A binder for this bacterial toxin, a member of the RelE/ParE family of type II toxin-antitoxin systems, faces a problem of mixed chemistry. The site is mostly helical, with a strand edge alongside, and its nonpolar side chains lie among charged ones. Covering the former releases water favorably, while covering the latter is costly unless they find polar partners.

Target sequence: MKVTLHPAAEQDVHEAAAFYEREGSPIVAARFVAEFKRLAALLLEHPDIGSPRSNGQRGFAMSVFPYTVVYRVIADEVRILVVKHDSKRPGFGGRRA

Starting minibinder, 88 residues: MITVDELVEKLFERAKERIEEIVSKLGITTEEGKKEYLKELLEDYKRAGARIPDDPAQKKEYLAILASAFGVSPDVVEGWAKEILKKQ

Folding the sequences together gives this model.
Amino acid sequence: MKVTLHPAAEQDVHEAAAFYEREGSPIVAARFVAEFKRLAALLLEHPDIGSPRSNGQRGFAMSVFPYTVVYRVIADEVRILVVKHDSKRPGFGGRRA
Amino acid sequence: MITVDELVEKLFERAKERIEEIVSKLGITTEEGKKEYLKELLEDYKRAGARIPDDPAQKKEYLAILASAFGVSPDVVEGWAKEILKKQ
């Protein structure tokens, strides 16, 4: 079992880290990245922990930052599709596969 | 498809480099200056809507980046952070 990022989700993470660097500081950006890593490890251990969504996707909110990770489980892979700020509409990134 | 580990490693190194650049460019060399910069960072953290994790391993990892930039141990940075947060 492994965890991977859709290219658009990689961009989501880059944008979130850049946002926190501008609005908070490099240390806040580093903490966001560390929390994302911890969440990805949690999803690998418990791929069913997220709330079911449409199209076989699941959502799981980060505990420290106002972001939600949307993912799906494909055979031996947890694929992260979306990393979005909670202010975004619920369907943001829903066509990613 | 990139792995989470590959992305995280890249972004951690970028954040570390940025912190080191800021400390160097601002000439932060005294304990008082480092504490003042840390105080500003903690205020920025609160403004971003983030919570400091209670988990010791996560806290130590976060503090290691700043400790490296300041040239002190993570325990020193943690002590300074506790002192600053008590005054709030």
């Amino acid at each position: 079992m492994k965890v991977t990022l859709h290219p658009a989700a990689e961009q989501d993470v880059h944008e979130a880290a850049a946002f926190y660097e501008r609005e908070g500081s490099p240390i806040v950006a580093a903490r966001f990245v560390a929390e994302f890593k911890r969440l990805a490890a949690l999803l690998l251990e418990h791929p069913d922990i997220g709330s079911p969504r449409s199209n076989g996707q699941r959502g799981f909110a980060m505990s420290v930052f106002p972001y939600t990770v949307v993912y799906r489980v494909i055979a031996d892979e947890v694929r992260i599709l979306v990393v979005k700020h909670d202010s975004k509409r619920p369907g943001f990134g829903g066509r990613r596969a | 498809m990139i792995t989470v580990d590959e992305l995280v490693e890249k972004l951690f190194e970028r954040a570390k480099e940025r912190i080191e650049e800021i400390v160097s460019k601002l000439g932060i060399t005294t304990e008082e200056g480092k504490k003042e910069y840390l105080k500003e960072l903690l205020e920025d953290y609160k403004r971003a809507g983030a919570r400091i994790p209670d988990d010791p391993a996560q806290k130590k990892e976060y503090l290691a980046i700043l400790a490296s930039a300041f040239g002190v141990s993570p325990d020193v940075v943690e002590g300074w952070a506790k002192e600053i947060l008590k005054k709030q």

All structures and binding effects here are computed, not measured, and may be mistaken. In the starting model, the binder's first helix runs across the target from Leu5 to Pro26, while its second and third helices meet the region around target Ile27 and Arg31. Every mutation is in the binder, and each candidate is compared with the parent, the best design so far.

Does predicted binding get worse or better with threonine 3 to serine?

Result: Most likely neither, so the parent stays. Both side chains only graze target Leu5, which suggests that the missing methyl group matters little. A new hydrogen bond from the backbone of binder Arg51 to target Arg31 brings no evident benefit.

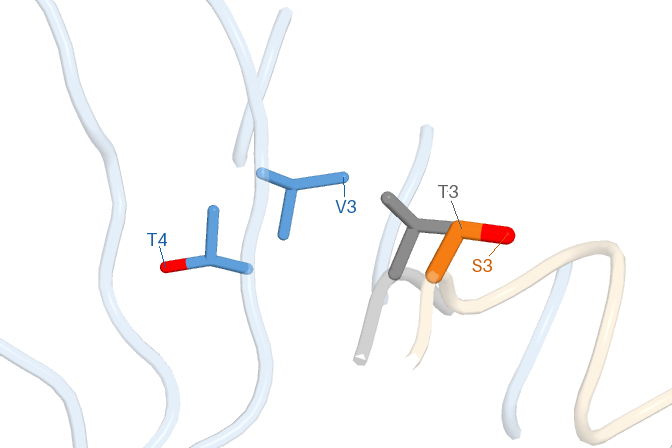
Threonine 3 to serine beside target Val3 and Thr4, with the old side chain gray, the new one orange and target residues blue. In every panel, a dashed line is a polar contact in that particular model; the text follows the consensus of the predictions, so the two can differ.

Where does leucine 7 to tyrosine land relative to the parent?

Result: Below it in predicted binding, and it is dropped. Binder Leu7 nestles among target Leu5, Glu10, Val13 and His14. The tyrosine candidate cannot be placed reliably, perhaps because its larger, rigid ring does not fit there.

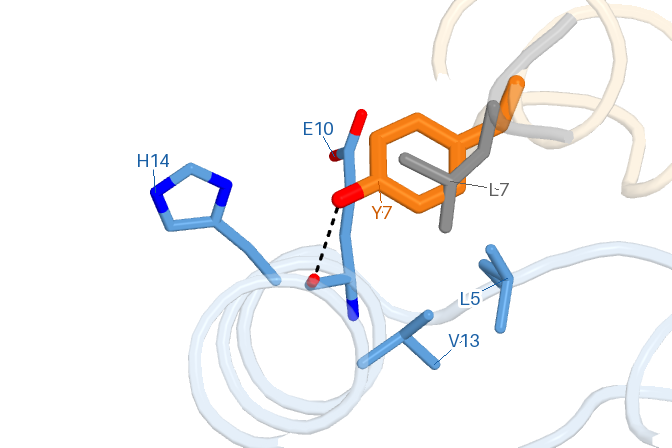
Leucine 7 to tyrosine, with target Leu5, Glu10, Val13 and His14.

Do methionine 1 to tyrosine and isoleucine 2 to histidine together raise predicted binding?

Result: They don't; it is flat, and the parent stays. Binder position 1 trades target Thr4 and Leu5 for Pro7. Binder His2 hydrogen-bonds to target Glu10 and pairs backbones with Leu5, but these bonds may merely replace ones to water.

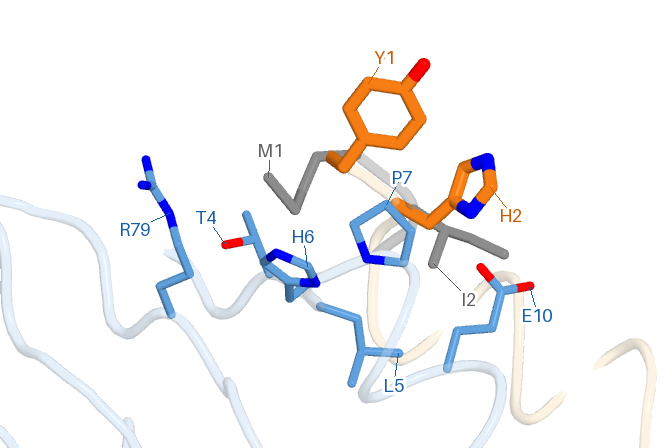
Methionine 1 to tyrosine and isoleucine 2 to histidine, with target Thr4, Leu5, Pro7 and Glu10.

Weaker or stronger: the binder with alanine 48 to phenylalanine?

Result: Stronger, by prediction, and it becomes the parent. On the binder's second helix, Ala48 touches target Tyr20 and Val28. The ring keeps both and extends to Glu23 and Gly24, probably burying surface that a methyl group cannot reach. Among other shifts, binder Glu61 gains a salt bridge to target Lys37.

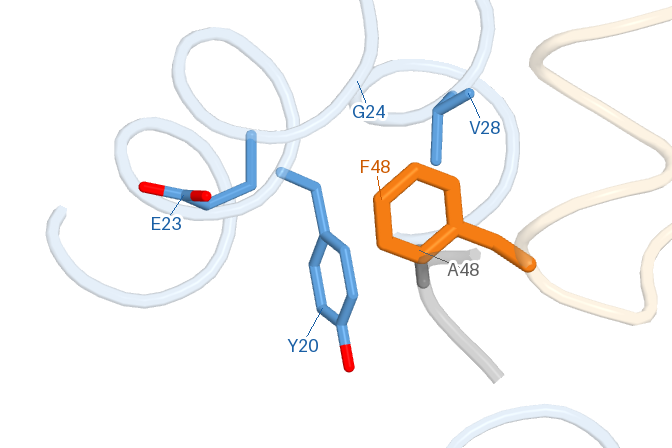
Alanine 48 to phenylalanine, with target Tyr20, Glu23, Gly24 and Val28.

Would leucine 7 to lysine with glutamate 61 to arginine count as affinity-maturing?

Result: No, predicted affinity erodes sharply, and the pair is dropped. The model finds no dependable placement. Lysine brings charge to a partly nonpolar patch, and arginine puts a positive group where binder Glu61 pairs with target Lys37. Either could be responsible.

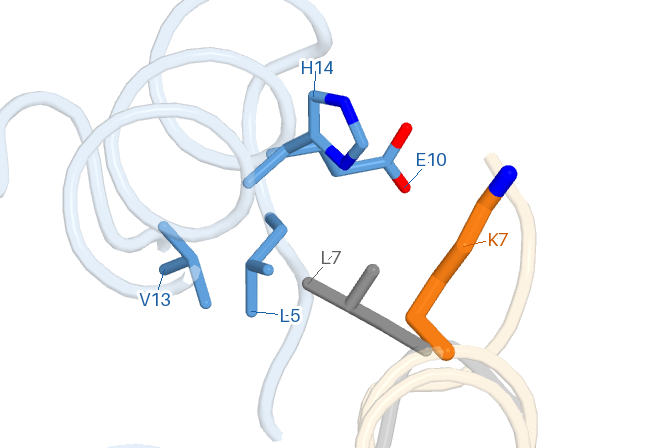
Leucine 7 to lysine, with target Leu5, Glu10, Val13 and His14.

Is binding expected to get worse or better with phenylalanine 12 to glycine?

Result: Far worse, most likely, so the parent stays. Binder Phe12 lies against target Ala30, Val33 and Ala34, whereas the candidate has no trustworthy bound arrangement. Glycine both removes the side chain and tends to loosen helices, and this candidate alone cannot separate those effects.

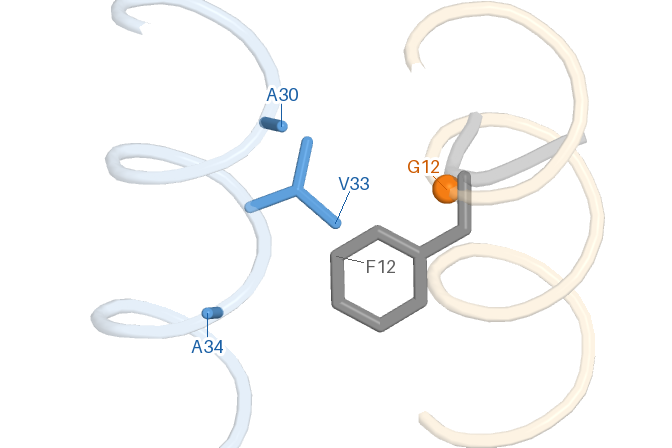
Phenylalanine 12 to glycine, with target Ala30, Val33 and Ala34.

Where does aspartate 44 to asparagine with phenylalanine 48 to serine stand against the parent?

Result: Below it in predicted binding, and neither is kept. Binder Asn44 gains a hydrogen bond to the backbone of target Gly24, but Ser48 only skims target Val28 and Phe65. Losing the ring is the likelier cause, given its earlier benefit, although serine is not tested alone.

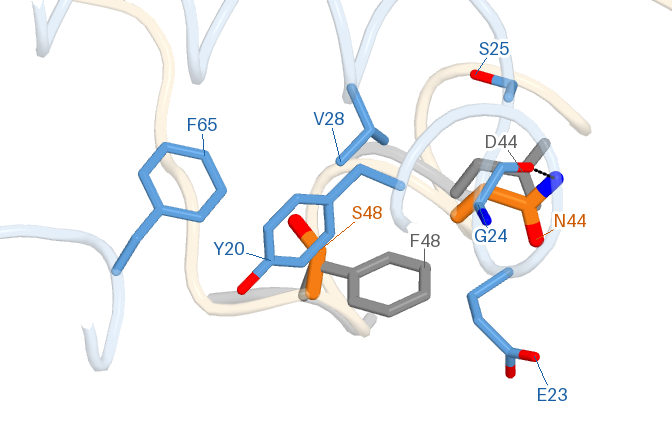
Aspartate 44 to asparagine and phenylalanine 48 to serine, with target Tyr20, Gly24, Val28 and Phe65.

Does phenylalanine 12 to arginine raise predicted binding?

Result: It doesn't; binding is level, and the parent stays. Binder Arg12 holds no lasting target contact, so the ring's contacts appear dispensable, perhaps offset as binder Ala15 meets target Ala30. Arginine suits helices, which suggests that glycine's penalty comes from destabilizing the first helix.

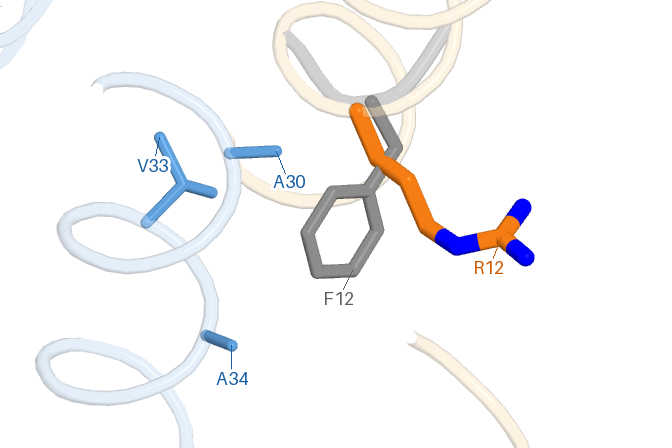
Phenylalanine 12 to arginine, with target Ala30, Val33 and Ala34.

Weaker or stronger: the candidate with valine 4 to tryptophan?

Result: Much weaker, as modelled, and it is dropped. Binder Val4 fits among target Val3, Leu5, Phe36 and Ala40. Tryptophan keeps these, reaches Ile80 and adds hydrogen bonds, so local contacts do not explain the loss. Its bulk may shift the whole binder, since binder Ala15 loses target Pro26 and binder Phe48 loses target Val28.

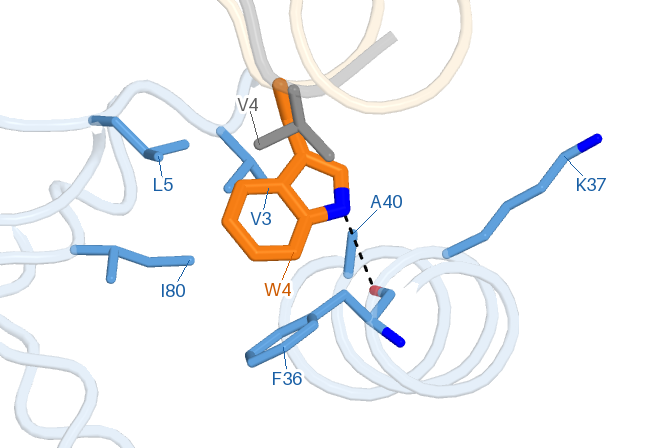
Valine 4 to tryptophan, with target Val3, Leu5, Phe36, Ala40 and Ile80.

Would isoleucine 2 to histidine alone be an affinity-maturing mutation?

Result: No, computed affinity stays flat, and isoleucine remains. Histidine adds hydrogen bonds to target Glu10, which isoleucine simply rests against. The cost of stripping water from both partners may cancel the gain.

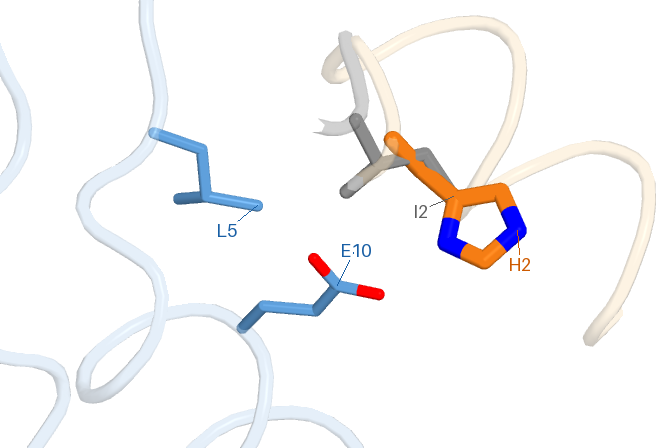
Isoleucine 2 to histidine, with target Leu5 and Glu10.

Does modelled binding get worse or better with isoleucine 2 to valine?

Result: Most likely neither, so the parent stays. The shorter side chain still touches target Glu10, suggesting that isoleucine's extra carbon contributes little.

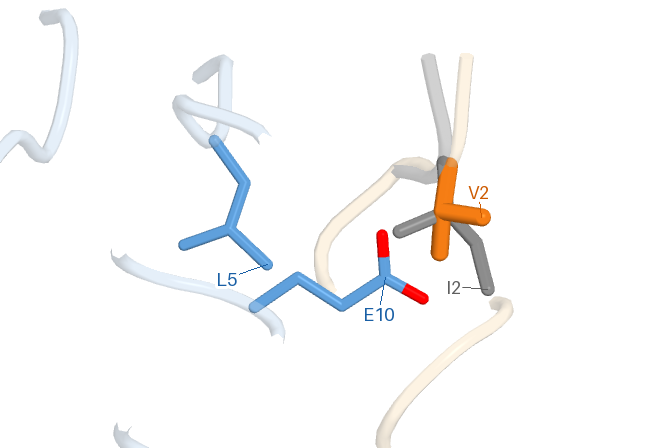
Isoleucine 2 to valine, with target Leu5 and Glu10.

Where does arginine 51 to glutamate with tyrosine 62 to isoleucine land relative to the parent?

Result: Above it in predicted binding, and both carry forward. On the binder's third helix, Ile62 keeps tyrosine's contact with target Ile27 and adds Ala30. In the binder's loop, Arg51 only brushes target Arg31, whereas Glu51 hydrogen-bonds to it through the backbone. Binder Gln58 also gains bonds to target Arg31 and Ala34. Closer nonpolar fit or reduced charge repulsion could help, but neither mutation is isolated.

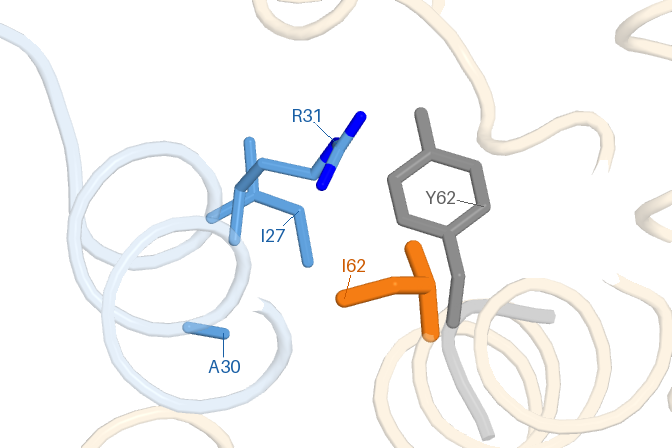
Tyrosine 62 to isoleucine, with target Ile27, Ala30 and Arg31.

Does methionine 1 to leucine raise computed binding?

Result: It doesn't; binding is flat, and methionine remains. Leucine keeps target Arg79 and exchanges Leu5 for Thr4 and Pro7, as might be expected of an adaptable chain end.

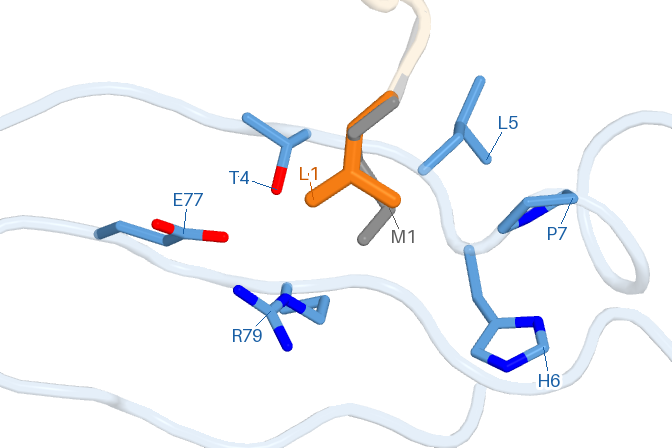
Methionine 1 to leucine, with target Thr4, Leu5, Pro7 and Arg79.

Weaker or stronger: the binder with tyrosine 45 to leucine?

Result: Much stronger, by prediction, and it becomes the parent. Both side chains reach from the second helix to target Ile27, Val28 and Arg31, so their partners alone do not explain the gain. Leucine may fit more comfortably, with no hydroxyl to accommodate. Target Arg31 also gains contact with binder Ile62 while losing its bond to binder Gln58.

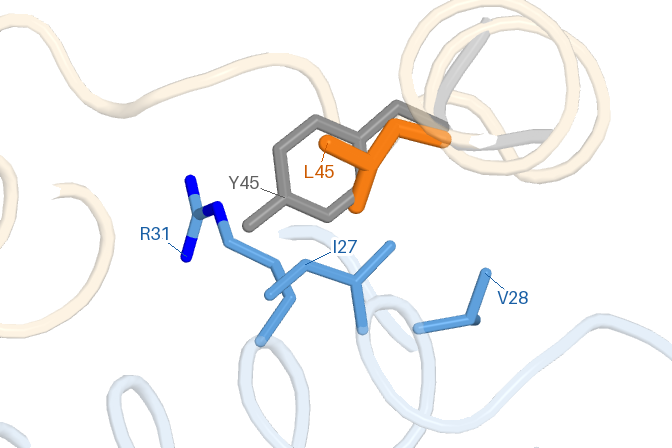
Tyrosine 45 to leucine, with target Ile27, Val28 and Arg31.

Would valine 8 to glutamate with alanine 15 to leucine mature affinity?

Result: No, the pair erodes predicted affinity and is dropped. Binder Glu8 gains a salt bridge to target Lys37, and binder Leu15 reaches beyond target Pro26 to Ala29 and Ala30, but contacts elsewhere lapse. A charge against nonpolar target Val33, or crowding by leucine, may outweigh the additions.

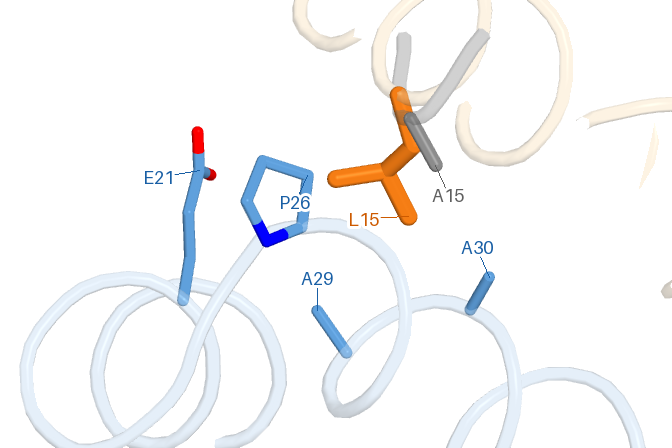
Alanine 15 to leucine, with target Glu21, Pro26, Ala29 and Ala30.

Where does glycine 49 to leucine stand against the parent?

Result: Below it in modelled binding, so glycine remains. Binder Gly49 hardly reaches target Val64, while leucine lies against Arg31, Val64 and Phe65. However, binder Glu51 and Pro53 both lose contacts with target Arg31, suggesting that the loop relies on glycine for its shape.

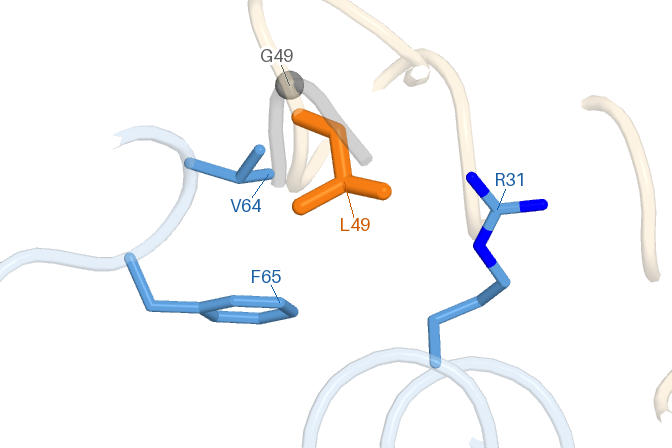
Glycine 49 to leucine, with target Arg31, Val64 and Phe65.

Do methionine 1 to glutamate and arginine 14 to alanine raise predicted binding?

Result: They don't; it is about the same, and the parent stays. Binder Glu1 forms a salt bridge with target Arg79 but sits near the like charge of target Glu77. Binder Ala14 gives up the bridge to target Glu21. These effects may cancel, or each may be small.

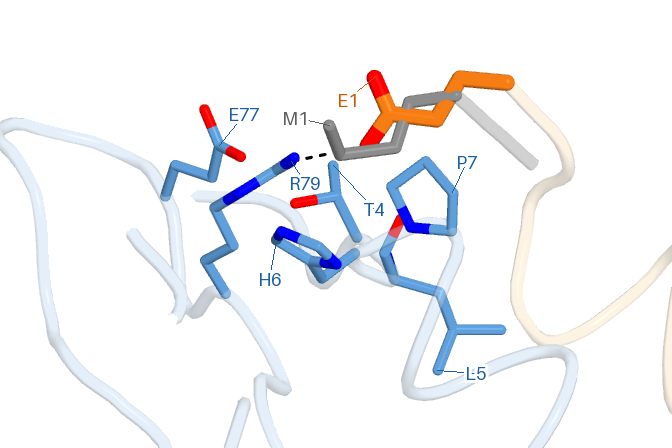
Methionine 1 to glutamate, with target Thr4, Leu5, Glu77 and Arg79.

The best design overall carries tyrosine 45 to leucine, alanine 48 to phenylalanine, arginine 51 to glutamate and tyrosine 62 to isoleucine. It is predicted to bind far better than the start, and its interface is modelled with confidence.

Final sequence: MITVDELVEKLFERAKERIEEIVSKLGITTEEGKKEYLKELLEDLKRFGAEIPDDPAQKKEILAILASAFGVSPDVVEGWAKEILKKQ

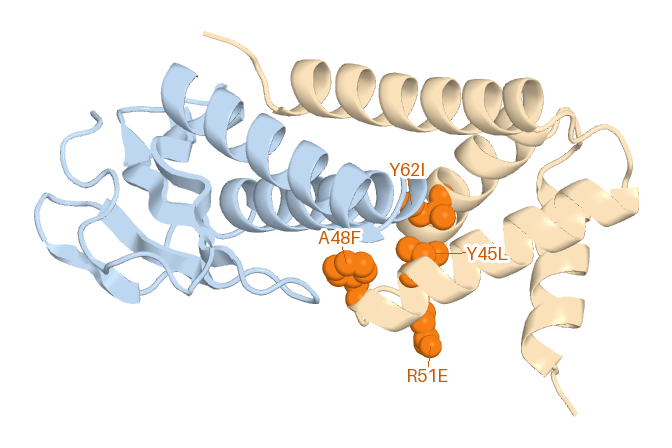
The final complex, with the target pale blue, the binder pale orange and side chains that differ from the start as orange spheres.

What does this target want from a binder?

The predictions favor nonpolar side chains sized to their sites. On the binder's first helix, that means compact Val4 against target Leu5 and Phe36, and Leu7 against target Val13 and His14. On the second, it means leucine at 45 against target Ile27 and Val28, and an aromatic ring at 48 beside target Tyr20. Binder Glu51 and Ile62 are favored as a pair around target Arg31, with glycine retained at loop position 49. Binder positions 1 and 2 tolerate variety, and position 12 accepts either phenylalanine or arginine.

The predictions disfavor large aromatics at binder positions 4 and 7, glycine at 12 and leucine at 49. Serine at 48, charge at 7 or 8, leucine at 15 and arginine at 61 are also suspect, though each appears only alongside another mutation. Extra hydrogen bonds and salt bridges give no dependable predicted gain, and a bulkier residue is a poor trade when it unsettles the rest of the interface.